An antibody Fv against an XRE family transcriptional regulator

A glutamate near the end of a helix is the landmark of this site on an XRE family transcriptional regulator from Eubacteriales. The antibody's light chain gathers around it, while the heavy chain meets a nearby tyrosine and glutamine. All structures and outcomes here come from computational prediction of the interface, not from measurement.

Target: MFTEIFVQLLQEKNLTAYKVAKETSISQGLMNEYKNGIKLPTLQNVVKIADCLDCSIDYLLGRTDNPEINK

Starting Fv: VH: EVKLEESGGGLVQPGGSMKLSCVASGFTVSNHQMNWVRQSPEKGLDWVAEIYLEDDKIVTHYAESVKGRFTISRDDSKNSVYLQMNNLRPEDTGIYYCTPFGPQDNYWGQGTLVTVSA VL: DVVMTQTPLSLPVSLGDQASISCRSSQSLLSSLGNTFLHWFLQKPGQSPKLLIYKVSNRYSGVPERFSGSGSGTDFTLKISRVEAEDLGVYFCSQDKEPPGTFGGGTKLEIK

Predicted starting complex, target first:
Amino acid sequence: MFTEIFVQLLQEKNLTAYKVAKETSISQGLMNEYKNGIKLPTLQNVVKIADCLDCSIDYLLGRTDNPEINK
Amino acid sequence: EVKLEESGGGLVQPGGSMKLSCVASGFTVSNHQMNWVRQSPEKGLDWVAEIYLEDDKIVTHYAESVKGRFTISRDDSKNSVYLQMNNLRPEDTGIYYCTPFGPQDNYWGQGTLVTVSA
Amino acid sequence: DVVMTQTPLSLPVSLGDQASISCRSSQSLLSSLGNTFLHWFLQKPGQSPKLLIYKVSNRYSGVPERFSGSGSGTDFTLKISRVEAEDLGVYFCSQDKEPPGTFGGGTKLEIK
């Protein structure tokens, strides 16, 4: 599920919701709601988050165990 | 909509103390890094202090020029941020703004004027 | 601290002219994740600063297309293609790549 994978990626990469919000230009408030499982991101925001975390959208949404971006 | 309302400024003599308040509406202070930024004709804009929550702990940082004299705090139940200023100097004179720090959350209030003059 | 140097300090123009403002930083504003944390603000008389452009070239909501930003690394430019009366005020560049956030000294755009 997105929330669990997102939180795990933040921990693994030593990033905070604040840093991801800053890098993606997504609201800090909204990013904290994503982290806390209050909201799921829009498609546009999923792309921005995946790019920031350097992982595939499929991995971020739990469709694969492979974090690499498809080429 | 988003509003930030700073208050508590005024005229104070050097060495005096003052407490600024900032009340936010339209967003949640506890979900953001909140900052005090000041502006004067002589120094322009300079960052003063920041406060945020990291792993359920309050984190604060201060500009070197105010460290030891200023204390930033917040009250999440009132959606408010504060700046306690002690041992004020003339160079602390300026308009003080409370603002979250982020590209999509960059909102500023009207500011509150602090004048430190003999 | 990162030093931000703006030029010119004052920029007199006629309405309809193009205006160009330079900002230089004492170190690169490029993050390890590929973003450049250089922003532009406009402060009109009697008002607080308002975000105009973020991350070099992205116009904030409601900002007219006549405003554009460019640059990379340490060297940045804000351009106004046709100055209008509502564009007058003081422009600041800022960085938030390295704590503490810092600001340029400002450029006053005024009618000559």

Numbering is sequential along each chain. HC and LC mark the antibody's heavy and light chains, and residues without a prefix belong to the target. Each variant is compared with the parent, the best design so far.

The first variant, LC S31L+N35F, replaces two CDR-L1 residues that hydrogen-bond to the landmark glutamate, E23. By the model, it is far less likely to bind, and it is dropped. No reliable pose emerges. Neither new side chain can donate a hydrogen bond, so the carboxylate probably loses its polar partners.

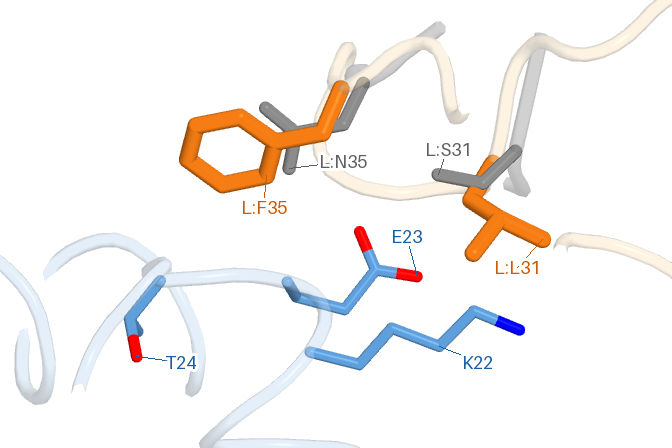
LC S31L+N35F laid onto the parent's pose near K22, E23 and T24, with old side chains gray, new ones orange and target residues blue. Throughout, dashed lines are the polar contacts of just the one model drawn; the text counts only contacts that most of the models share.

LC L33I+N35D changes a leucine resting against E23 and the asparagine bonded to its side chain and backbone. Predicted binding becomes far less likely, so the parent stays. The model cannot place this variant with confidence. Aspartate may repel E23, though the isoleucine could also contribute.

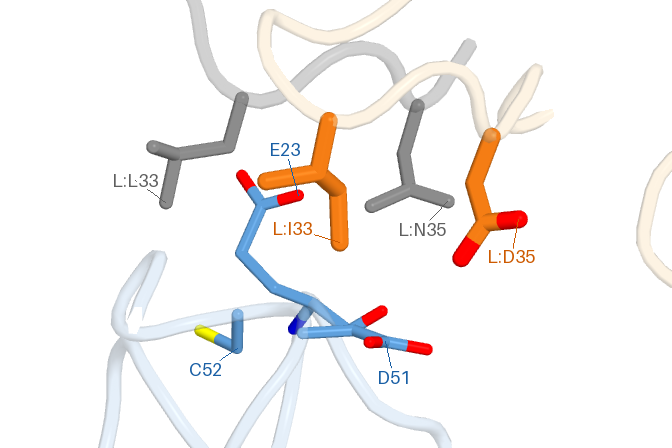
LC L33I+N35D with target E23, D51 and C52.

HC H32Y+Q33A alters CDR-H1, where the histidine lies against Q28 and hydrogen-bonds to the G29 backbone, and the glutamine's backbone bonds to Q28. The model finds this variant more likely to bind, and it becomes the parent. Tyrosine covers Q28 and G29, while alanine keeps the backbone bond and touches Y18. A closer fit may outweigh the loss of the G29 bond and of CDR-H3 contacts with S25, but neither mutation can be credited alone.

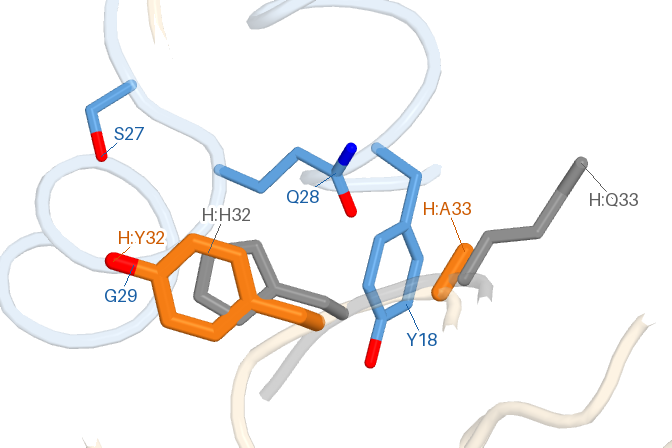
HC H32Y+Q33A with target Y18, S27, Q28 and G29.

LC N35S shortens the asparagine that holds E23 by both side chain and backbone. The modelled chance of binding is about the same, and asparagine is retained. Serine keeps only the bond to the backbone, suggesting that a small, neutral donor is enough here.

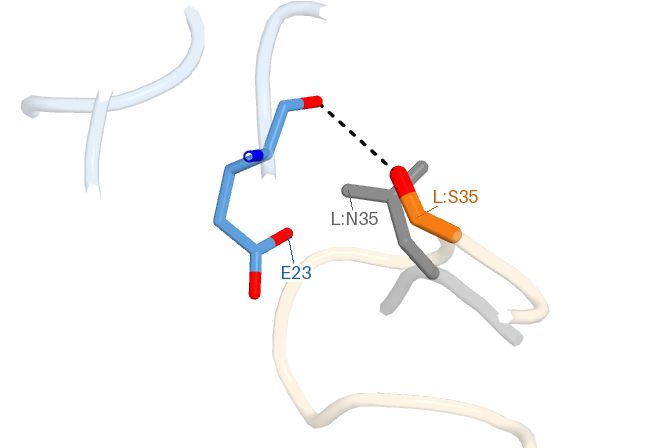
LC N35S with target E23.

In CDR-H2, HC Y52R+I58Y replaces a tyrosine packed against Y18 and an isoleucine with no lasting target contact. The pair is more likely to bind, by the model, and is carried forward. Arginine also lies against Y18, while HC Y58 stays off the target. The loop's contacts shift: HC E50 now bonds to Y18 and HC D56 to T16, as HC L53 and HC E54 let go of those residues. A cation against an aromatic ring is often favorable, though the gain belongs to the pair.

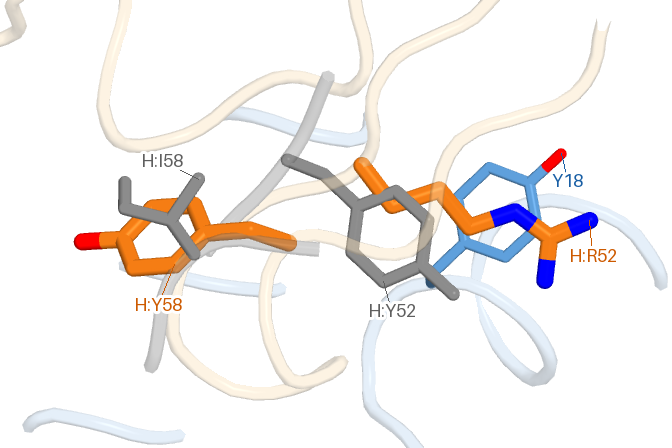
HC Y52R+I58Y with target Y18.

HC R52V puts a short, branched residue in place of the arginine against Y18. The model rates it far less likely to bind, and arginine stays. Valine makes no consistent contact, and HC D56 loses T16. The position seems to need the reach that tyrosine and arginine both have.

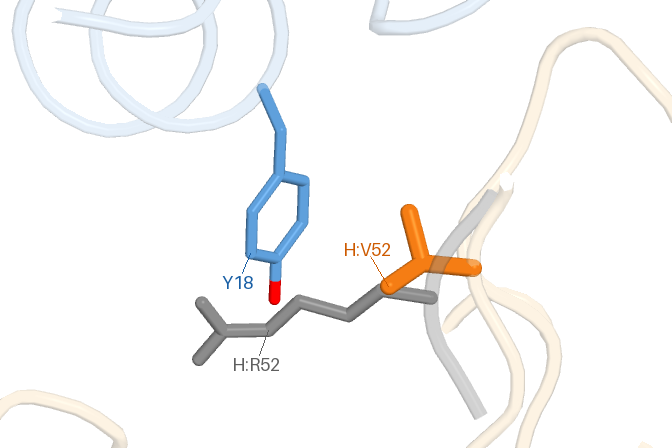
HC R52V with target Y18.

HC Y32I plus LC S31G changes the ring over Q28 and G29 and a serine bonded to E23. This variant is less likely to bind in the prediction and is set aside. Isoleucine touches only Q28, glycine loses E23, and HC D105 loses its hydrogen bond to S27. Either chain could account for the decline.

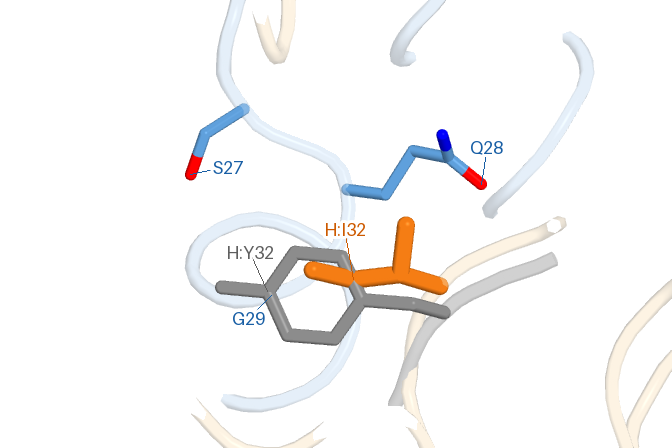
HC Y32I with target S27, Q28 and G29.

HC Y32E exchanges the same ring over Q28 and G29 for an acid. Binding is again less likely, by the model, and tyrosine is kept. Glutamate only grazes Q28. HC N31 gains contact with G29 but stops packing on N32, and HC D56 releases T16. This uncharged patch appears to suit a broad ring better than a flexible, charged side chain.

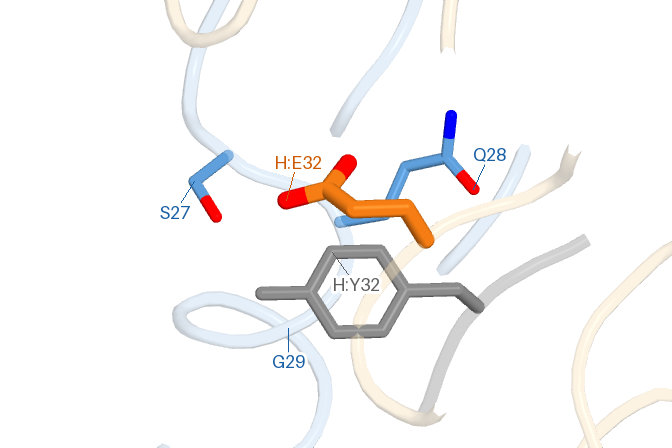
HC Y32E with target S27, Q28 and G29.

HC D56E lengthens the aspartate that touches and hydrogen-bonds to T16. The model makes this variant more likely to bind, so it becomes the parent. Glutamate preserves both interactions, and HC D55 now also rests against T16. The extra methylene may let the loop settle more comfortably while keeping its charge.

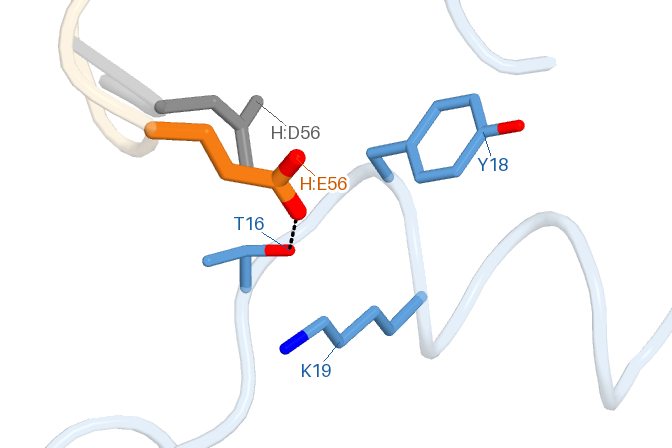
HC D56E with target T16, Y18 and K19.

LC L33F+K97L replaces the leucine against E23 and a lysine that just brushes K22. The predicted likelihood of binding hardly moves, and the parent stands. Phenylalanine spreads over L15, K19, E23 and C52, while LC L97 remains marginal. LC K55 gains a bond to the K22 backbone, but HC E56 loses its bond to T16 and HC P103 leaves S25. Gains and losses may cancel.

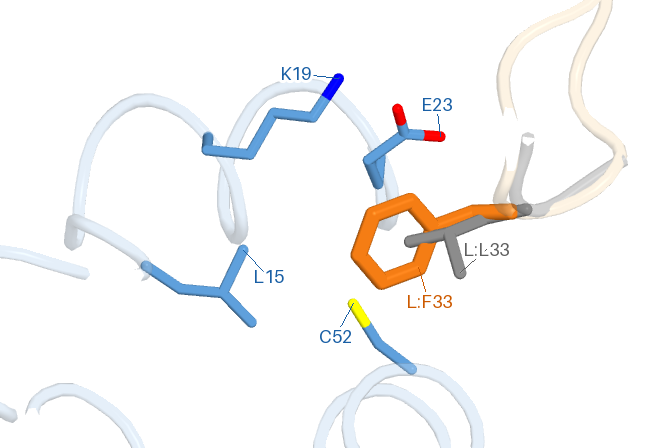
LC L33F with target L15, K19, E23 and C52.

LC S32E+L33F changes a serine with no regular target contact and the leucine beside E23. By the model, it is about as likely to bind as the parent, which is retained. The ring makes the same broad contact, and glutamate forms a salt bridge with K19. That glutamate also sits near E23, where repulsion may offset the attraction, and HC P103 and LC Y54 both leave S25.

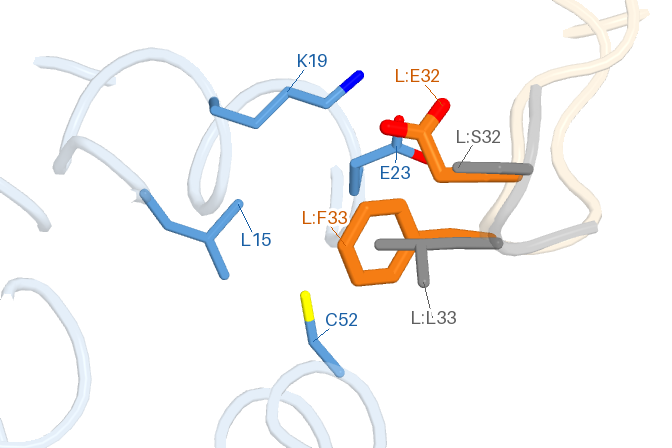
LC S32E+L33F with target L15, K19, E23 and C52.

HC A33D replaces the alanine that touches Y18 and bonds through its backbone to Q28. The variant is far less likely to bind, according to the model, and is discarded. Aspartate adds a hydrogen bond to Q28, but Y18 loses contact with this position, HC E50 and HC R52. A charge here probably disrupts the arrangement around the target's ring, a cost the new bond does not repay.

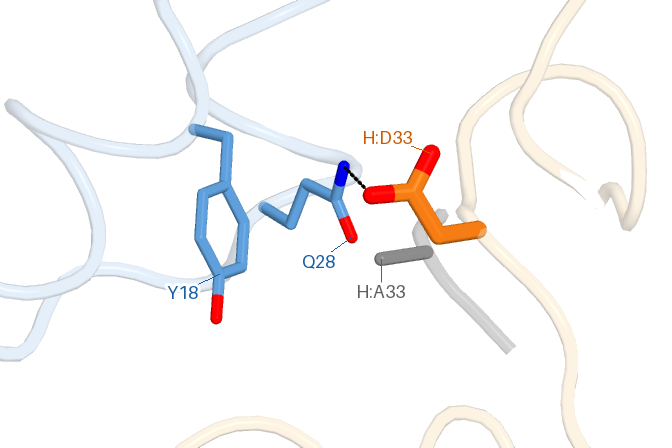
HC A33D with target Y18 and Q28.

HC Y32D plus LC D96T alters the tyrosine over Q28 and G29 and an aspartate whose backbone bonds to K22. The model judges binding far less likely, leaving the parent in place. Threonine keeps the backbone bond, but HC D32 reaches only Q28, and HC P100 loses its backbone bond to that residue. Removing the ring is a plausible cause, although the light-chain mutation may share the blame.

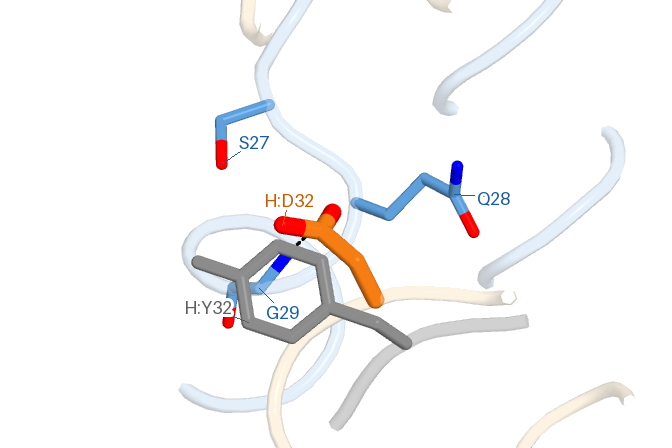
HC Y32D with target S27, Q28 and G29.

HC N31D plus LC K55L changes an asparagine that contacts N32 and a lysine bonded to S25 and the E23 backbone. The computed chance of binding is essentially unchanged, and neither mutation is kept. Aspartate preserves the N32 contacts, whose hydrogen bond needs only the antibody's backbone. Leucine gives up both lysine bonds and scarcely meets S25. Those bonds may be dispensable, or new CDR-H2 contacts with A17 and Y18 may compensate.

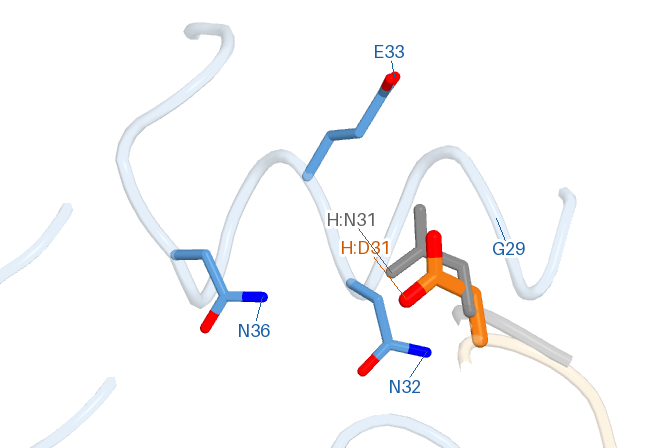
HC N31D with target G29, N32, E33 and N36.

LC L33F alone enlarges the leucine against E23. It is about as likely to bind as the parent, by the model, so leucine remains. The ring again covers L15, K19, E23 and C52, while HC P103 and LC Y54 lose S25. Extra contact in one place seems to be traded for contact in another.

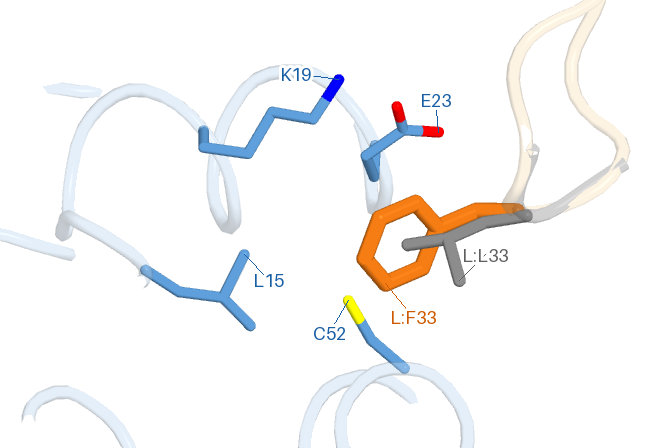
LC L33F with target L15, K19, E23 and C52.

The best design carries HC H32Y+Q33A+Y52R+D56E+I58Y, with the light chain unchanged. By the model it is far more likely to bind than the starting Fv, and its interface is confidently predicted.

Final Fv: VH: EVKLEESGGGLVQPGGSMKLSCVASGFTVSNYAMNWVRQSPEKGLDWVAEIRLEDEKYVTHYAESVKGRFTISRDDSKNSVYLQMNNLRPEDTGIYYCTPFGPQDNYWGQGTLVTVSA VL: DVVMTQTPLSLPVSLGDQASISCRSSQSLLSSLGNTFLHWFLQKPGQSPKLLIYKVSNRYSGVPERFSGSGSGTDFTLKISRVEAEDLGVYFCSQDKEPPGTFGGGTKLEIK

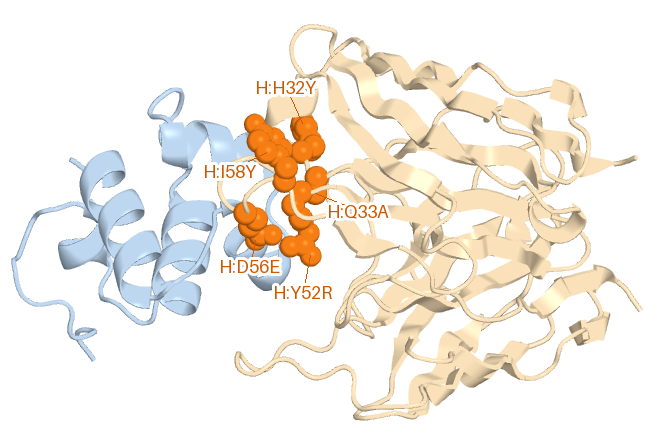
The final complex, with the target pale blue, the antibody pale orange and the mutated side chains as orange spheres.

The predictions favor a binder that surrounds Y18, covers Q28 and G29, and offers E23 neutral hydrogen-bond donors. Around Y18, that means a small, uncharged residue at HC 33 and a long side chain such as arginine at HC 52, with HC E50 bonding to the tyrosine. Tyrosine at HC 32 suits Q28 and G29, and glutamate at HC 56 suits T16. Serine at LC 31 and asparagine or serine at LC 35 serve E23, while CDR-H3 holds the stretch from S25 to Q28. The model disfavors acids at HC 32 and HC 33, valine at HC 52, and paired mutations that put hydrophobic or acidic groups in place of the donors to E23. Added bulk at LC 33 brings no predicted advantage.